# Side-chain substitutions in a minibinder against fructose-bisphosphatase

The target is fructose-bisphosphatase from Ecdysozoa.

Target sequence: MLDPSIGEFLLTDRDIKIPKRGKIYSINEGYEYSWDEAIREYVKSKKDPSQGKPYGARYVGSMVADVHRTLKYGGIFMYPATKDAPKGKLRLLYECIPMAYIMEQAGGLASTGSGRILDIVPENIHERSPIFLGSKEDVEDVLSIIKKHKK

Starting binder sequence: SDEAEARRNFMQGLAFALLQLLAMRGDGSEEELQRAADRMFEAARRFPTLEELREELRRVNELIREVAGDRMRLSAYADERGRPAIRVRLSHQ

Computed backbone of the complex, before any changes:
């Protein structure tokens, strides 16, 4: 049965534009030891006061709720690949793609870490993907770090 | 059963995205919402038959009515290649 409570997470402002940079990062830090080095570096940079004003950490664990906050206030939501889920945990077709569409319509970005979510042609209904979505500059920062570690 | 659950989850994600886009763009956005539906459903269209899609959209429209009343309705049709597709219709209140 479809859950009508999702209406509580709809933003009613017309022409919503996400800020180009926010002040919040969002990731399940319970998996910290399973992240690759790029993700650890990025998250450390958001906590370390010697590298600028620290970001707030917010993680509800409901993708709709975390994306709603990100649209409203800006920042970044991440569900990266981990050692035990190398293709990510979130479902490409029914979690990543709809949220990526909304984020891009609001002027943000949505990436796998290596390419644009909305450029992927899913191969099956159960396919998973990592995702990094939110404010343009915040997503570009994590993508830059990911690219640095690929060398 | 896993296939049916996956389709229900997909339809909820699609409905949420279209409702959010409607809220962002307003009642004059039917063409934009149609493009969004086409884009999001493109990869999934080979999974249901047209009749299966009609059945799922009955449930989706109940959700939409509860959240947004009669502002938006989705229906299934066969596109010009005979594949299942979703038609978005908006109406004023």
């Amino acid at each position: 049965m479809l859950d009508p409570s999702i209406g509580e997470f709809l933003l009613t402002d017309r022409d919503i534009k996400i800020p180009k940079r926010g002040k919040i990062y969002s990731i399940n830090e319970g998996y910290e030891y399973s992240w690759d080095e790029a993700i650890r570096e990025y998250v450390k940079s958001k906590k370390d006061p010697s590298q600028g004003k620290p970001y707030g950490a917010r993680y509800v664990g409901s993708m709709v709720a975390d994306v709603h906050r990100t649209l409203k206030y800006g920042g970044i939501f991440m569900y990266p690949a981990t050692k035990d889920a190398p293709k990510g945990k979130l479902r490409l077709l029914y979690e990543c793609i709809p949220m990526a569409y909304i984020m891009e319509q609001a002027g943000g970005l949505a990436s796998t870490g290596s390419g644009r979510i909305l450029d992927i042609v899913p191969e099956n209904i159960h396919e998973r993907s990592p995702i990094f979505l939110g404010s343009k500059e915040d997503v570009e920062d994590v993508l830059s770090i990911i690219k640095k570690h690929k060398k | 059963s896993d296939e049916a659950e996956a389709r229900r989850n997909f339809m909820q994600g699609l409905a949420f995205a279209l409702l959010q886009l409607l809220a962002m763009r307003g009642d004059g956005s039917e063409e934009e919402l149609q493009r969004a539906a086409d884009r999001m459903f493109e990869a999934a269209r080979r999974f249901p038959t047209l009749e299966e899609l009609r059945e799922e959209l009955r449930r989706v429209n109940e959700l939409i009515r509860e959240v947004a009343g009669d502002r938006m309705r989705l229906s299934a049709y066969a596109d010009e290649r005979g594949r299942p597709a979703i038609r978005v219709r908006l109406s004023h209140q």

All structures and outcomes described here are computed predictions, unverified by experiment.

## 1. Binder position 23

Modelling glutamate in place of Ala23, in the first helix, ranks the variant above the starting design. Both residues only graze the target loop from Leu11 to Arg14, and binder Gln12 loses contacts, so the interface offers no clear explanation. This variant becomes the working design.

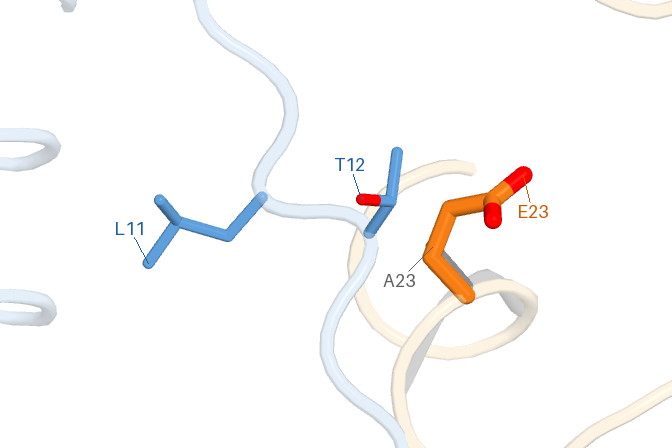
Glutamate in place of binder Ala23 near target Leu11 and Thr12, with the old side chain gray, the new one orange and target residues blue. Throughout, dashed lines are the polar contacts of just the one model drawn; the description keeps to bonds found in a majority of the models.

## 2. Binder positions 9 and 24

Tryptophan in place of Asn9, with phenylalanine in place of Met24, seems very unfavorable to predicted binding. Asn9 ordinarily rests against target Tyr94, while Met24 meets target Gln105 and Ala106 and forms a backbone hydrogen bond with Asp15. The variant cannot be placed reliably on the target. Either rigid ring may be too bulky, and neither is kept.

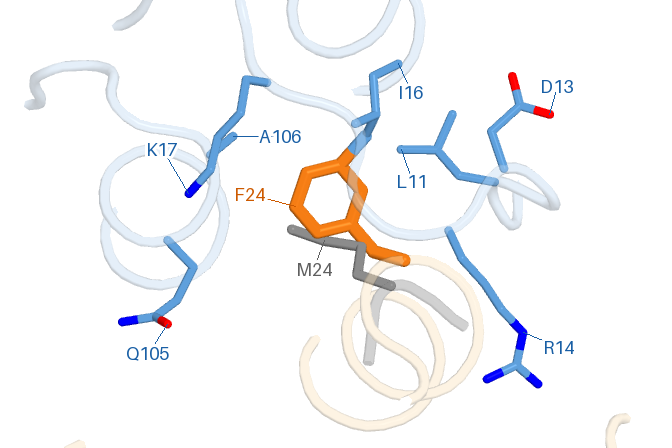
Phenylalanine in place of binder Met24, with target residues including Arg14, Gln105 and Ala106.

## 3. Binder positions 6, 12, 43 and 67

The predicted outcome of glutamine in place of Ala6, aspartate in place of Gln12, valine in place of Ala43 and isoleucine in place of Val67 is a large loss of binding. Val43 adds a contact with target Leu93, and Ile67 one with target Ile6. However, binder Arg39 loses its salt bridge to target Asp119, and binder Met40 and Phe47 lose hydrophobic contacts. The added bulk may displace the second helix. The variant is dropped.

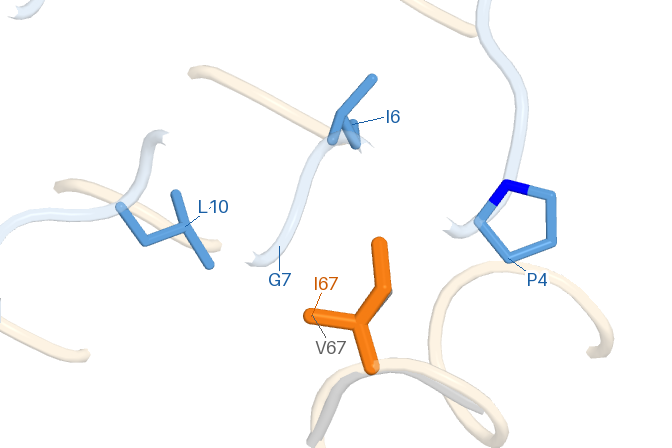
Isoleucine in place of binder Val67, beside target Pro4, Ile6, Gly7 and Leu10.

## 4. Binder positions 13 and 25

Alanine in place of Gly13, with lysine in place of Arg25, produces tighter predicted binding than the working design. The new methyl group meets target Tyr94 and Pro98, which glycine scarcely reaches, and alanine generally stabilizes helices. Lys25 keeps a hydrogen bond to target Gln105, giving up the salt bridge to Asp15 but also avoiding the like charge of Lys17. Both substitutions are carried forward.

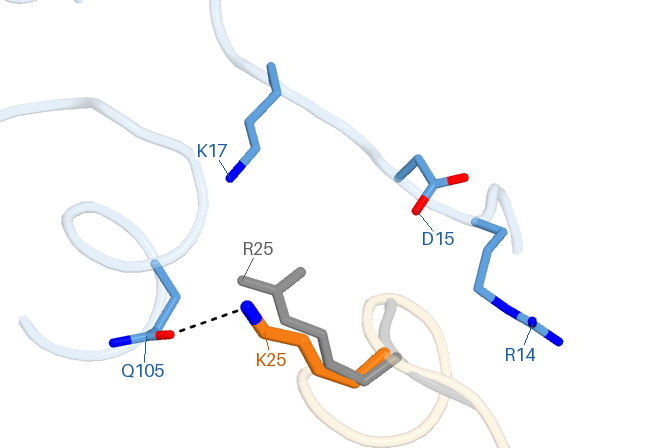
Lysine in place of binder Arg25, with target Arg14, Asp15, Lys17 and Gln105.

## 5. Binder positions 7, 20, 25 and 47

Given glutamate in place of Arg7, asparagine in place of Gln20, tyrosine in place of Lys25 and glutamine in place of Phe47, the binder is predicted to be a much looser partner. It shifts to a different pose, in which positions 20, 25 and 47 all disengage. Gln20 no longer supplies its hydrogen bond to the backbone of target Leu11, nor Phe47 its ring against target Leu93, Asn124 and Ile125. Losing several anchors together probably explains the shift. The working design stands.

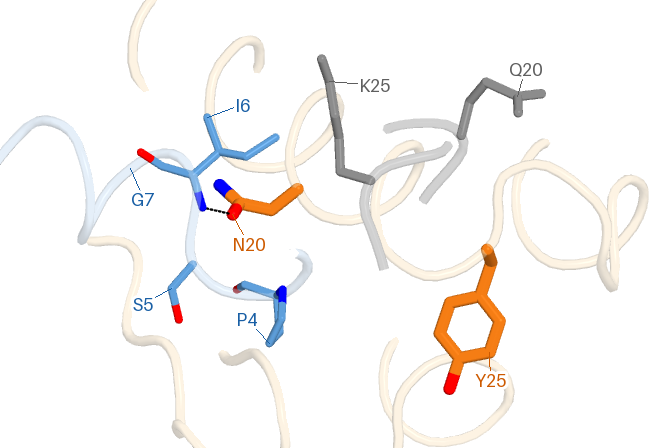
Asparagine in place of binder Gln20 and tyrosine in place of Lys25 near target Pro4 to Gly7, with the old binder laid onto the new pose.

## 6. Binder positions 27, 41, 48 and 85

Modelling glutamate in place of Asp27, leucine in place of Phe41, tyrosine in place of Pro48 and serine in place of Ala85 ranks the variant above the working design. None of these positions holds a lasting contact with the target, before or after. Elsewhere, binder Ala6 and Arg46 gain contacts while Ala13 and Ala17 lose some. The benefit may be indirect, through the binder's fold. All four are carried forward.

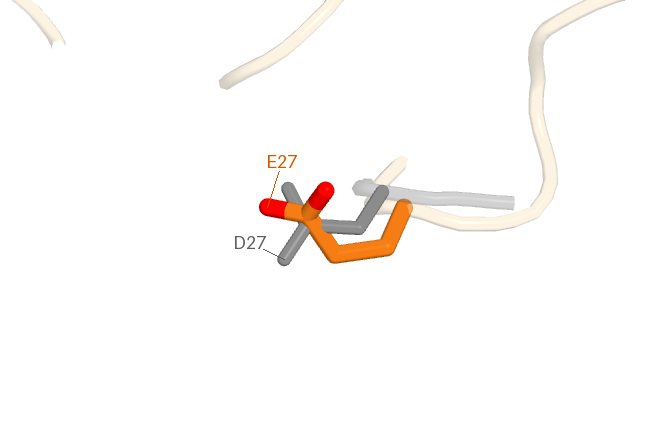
Glutamate in place of binder Asp27, with no target residue close enough to be drawn.

## 7. Binder positions 20, 24, 63 and 66

It seems that tryptophan in place of Gln20, arginine in place of Met24, tyrosine in place of Leu63 and leucine in place of Glu66 are together very unfavorable to predicted binding. Trp20 reaches target Leu71 but loses the hydrogen bond to Leu11. Arg24 leaves target Asp15, Gln105 and Ala106 for the similarly charged Arg14. Contacts change little at 63 and 66, so the two lost backbone hydrogen bonds are the likelier cause. Nothing is retained.

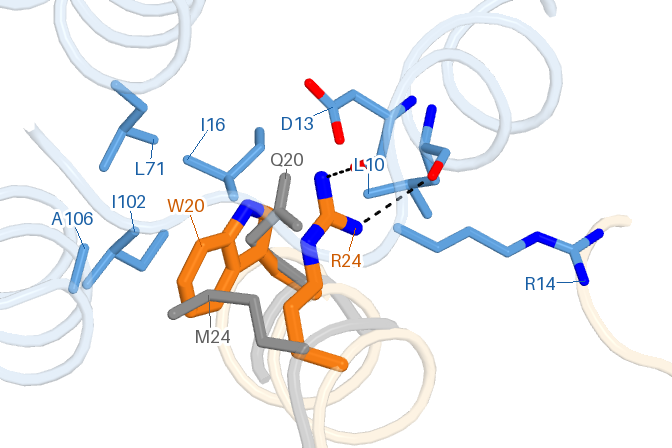
Arginine in place of binder Met24 and tryptophan in place of Gln20, with target residues including Arg14, Leu71 and Ile102.

## 8. Binder positions 16 and 47

The computed outcome of glutamate in place of Phe16 and methionine in place of Phe47 is a large loss of binding. Phe16 fills a hydrophobic pocket formed by target Ile6, Phe9, Leu10, Val64, Met99 and Ile102. Glutamate merely brushes Val64, and its charge is presumably ill suited to such surroundings. Met47 keeps target Leu93 and Ile125 but loses Asn124. Both phenylalanines stay.

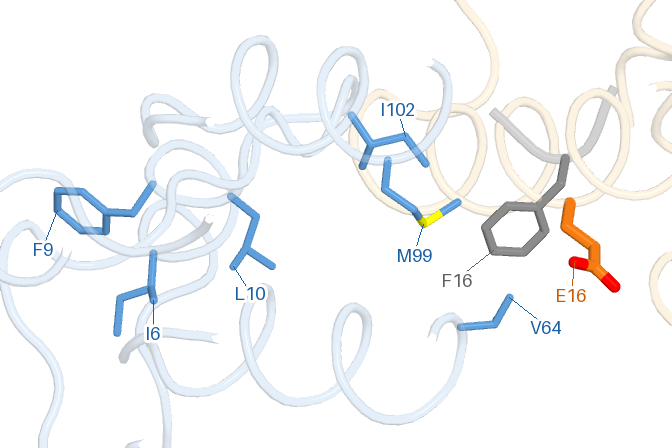
Glutamate in place of binder Phe16, among target Ile6, Phe9, Leu10, Val64, Met99 and Ile102.

## 9. Binder positions 3, 7, 19 and 44

Phenylalanine in place of Glu3, methionine in place of Arg7, phenylalanine in place of Leu19 and lysine in place of Ala44 produce far looser predicted binding. No dependable complex emerges, so the cause is uncertain. Ala44 normally lies against target Leu93, where a long, charged chain may not fit, and Leu19 against target Leu10, where a ring may cause crowding. The variant is set aside.

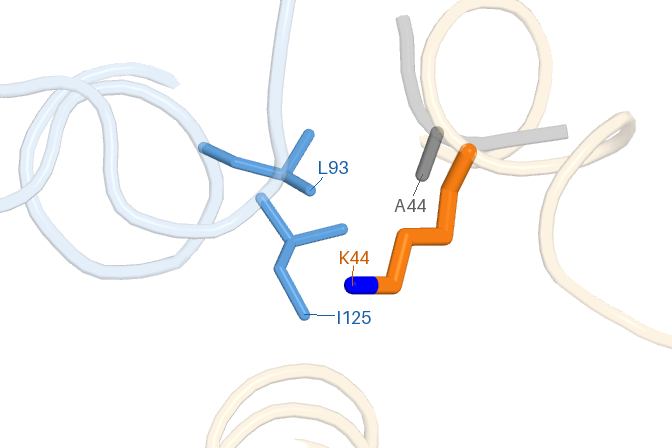
Lysine in place of binder Ala44, with target Leu93 and Ile125.

## 10. Binder positions 36 and 47

With leucine in place of Ala36 and leucine in place of Phe47, the target is expected to find the binder a looser partner. Position 36 still meets target Tyr101, but Leu47 holds only target Ile125, losing Leu93 and Asn124. Leucine may be too small to span this patch. The working design is unchanged.

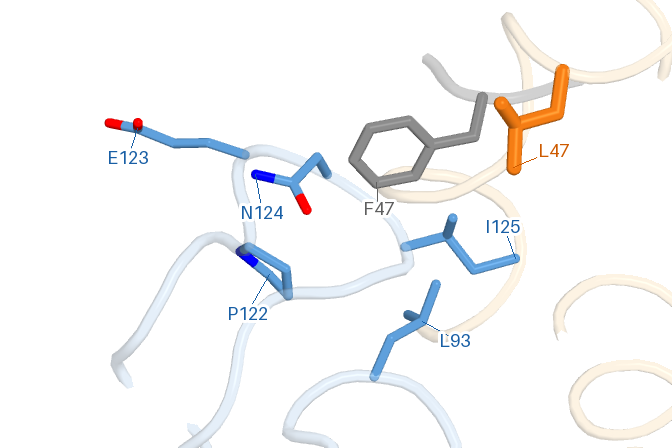
Leucine in place of binder Phe47, with target Leu93 and Pro122 to Ile125.

## 11. Binder positions 21 and 47

Modelling methionine in place of Leu21 and tyrosine in place of Phe47 ranks the variant far below the working design. Met21 still meets target Tyr101 and Gln105. Tyr47 preserves the ring's contacts and adds a hydrogen bond to the backbone of target Ile125. Only the contact of binder Arg46 with target Glu123 disappears, leaving so large a decline unexplained. Neither substitution is adopted.

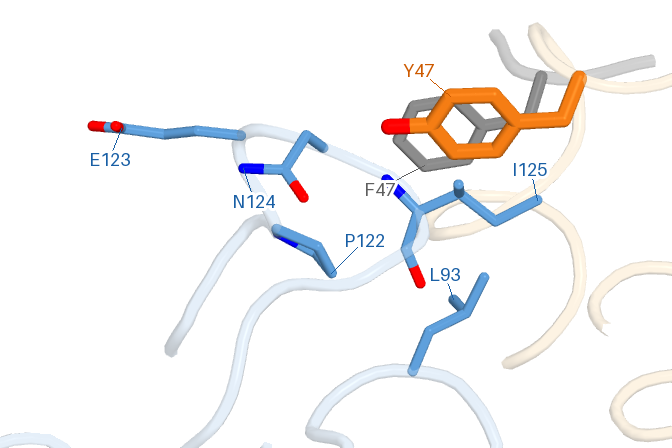
Tyrosine in place of binder Phe47, with target Leu93 and Pro122 to Ile125.

## 12. Binder position 46

Alanine in place of Arg46 seems inconsequential for predicted binding. The shorter side chain cannot reach target Glu123, which suggests that this contact contributes little and does not account for the gain in variant 6. The working design keeps arginine.

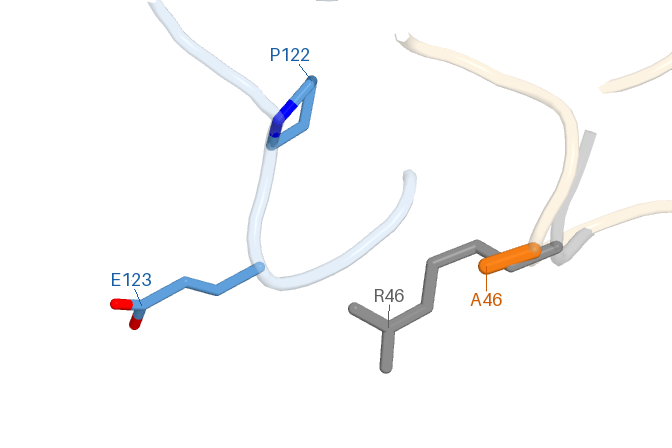
Alanine in place of binder Arg46, with target Pro122 and Glu123.

## 13. Binder positions 16, 39, 44 and 63

The predicted outcome of leucine in place of Phe16, leucine in place of Arg39, isoleucine in place of Ala44 and glutamate in place of Leu63 is a large loss of binding. Leu16 reaches only Ile6 and Val64 in the target's pocket, so hydrophobicity without the ring's size may be insufficient. Leu39 loses the hydrogen bond to the backbone of target Leu118, and Glu63 leaves target Leu2 and Ile6. Although Ile44 gains target Ile125, the variant is discarded.

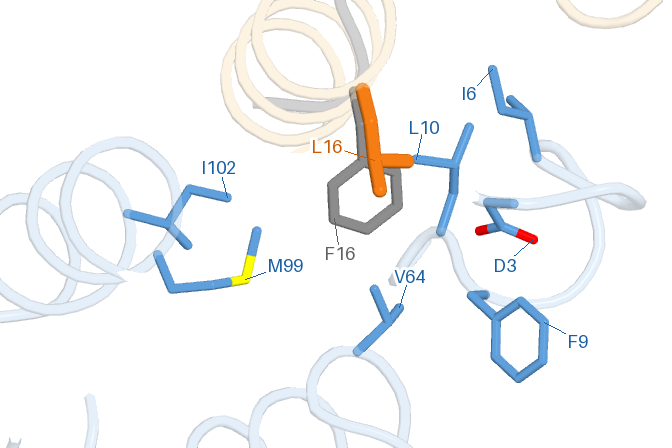
Leucine in place of binder Phe16, with target residues including Ile6, Phe9, Val64 and Met99.

## 14. Binder positions 6, 16, 20 and 47

Serine in place of Ala6, glutamine in place of Phe16, isoleucine in place of Gln20 and aspartate in place of Phe47 produce much looser computed binding. Gln16 leaves most of the pocket and bonds to the backbone of target Asp3. Ile20 contacts part of that pocket but cannot hydrogen-bond to target Leu11 through its side chain. Ser6 loses target Tyr94, and Asp47 hardly reaches target Ile125. The lost hydrophobic burial probably outweighs the new contacts, and the working design stands.

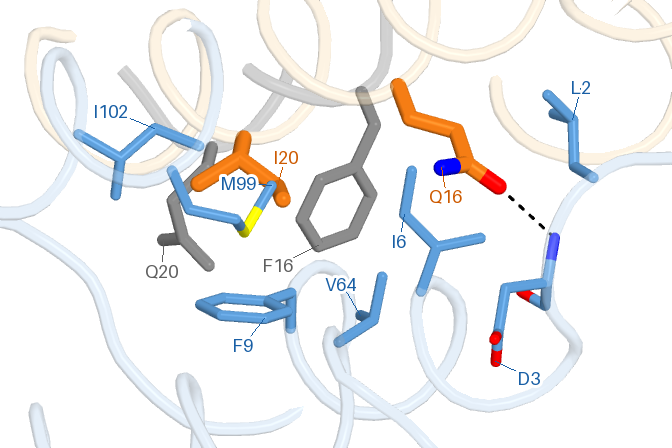
Glutamine in place of binder Phe16 and isoleucine in place of Gln20, with target residues including Asp3, Ile6, Phe9 and Ile102.

## 15. Binder position 25

If arginine is restored in place of Lys25, the target is predicted to find an essentially unchanged partner. Lysine by now only skims target Arg14 and Gln105. Arginine bonds to the Gln105 backbone but approaches the positive charge of target Lys17, and these effects may cancel. This hints that Ala13 supplies the gain in variant 4, though the background differs. Lysine stays.

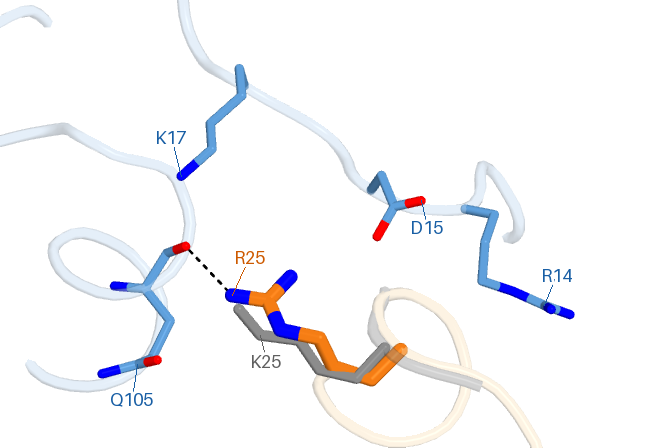
Arginine in place of binder Lys25, with target Arg14, Asp15, Lys17 and Gln105.

## What the target asks of a binder

The best design is variant 6, which carries Ala13, Glu23, Lys25, Glu27, Leu41, Tyr48 and Ser85. It is predicted to bind far better than the starting design, with a confidently modelled interface.

Final binder sequence: SDEAEARRNFMQALAFALLQLLEMKGEGSEEELQRAADRMLEAARRFYTLEELREELRRVNELIREVAGDRMRLSAYADERGRPSIRVRLSHQ

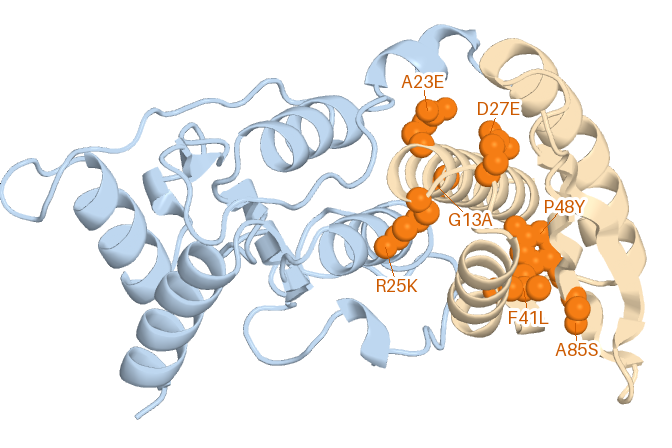
The final complex, with the target pale blue, the binder pale orange and side chains that differ from the start as orange spheres.

The predictions favor phenylalanine at binder position 16, filling the target's hydrophobic pocket, and at 47, spanning target Leu93 to Ile125. They also favor backbone hydrogen bonds from binder Gln20, Met24 and Arg39 to target Leu11, Asp15 and Leu118, and leucine at binder position 63 against target Leu2 and Ile6. These residues are only ever replaced in combination, so their individual importance is inferred.

Alanine appears to suit the close approaches at binder positions 6, 13, 36, 43 and 44. Position 25 accepts lysine or arginine, and 46 tolerates alanine. The predictions argue against smaller or polar replacements for the two phenylalanines, and against added bulk where the helices lie close to the target. The modelled gains come from variants that leave the anchors intact and make changes around them.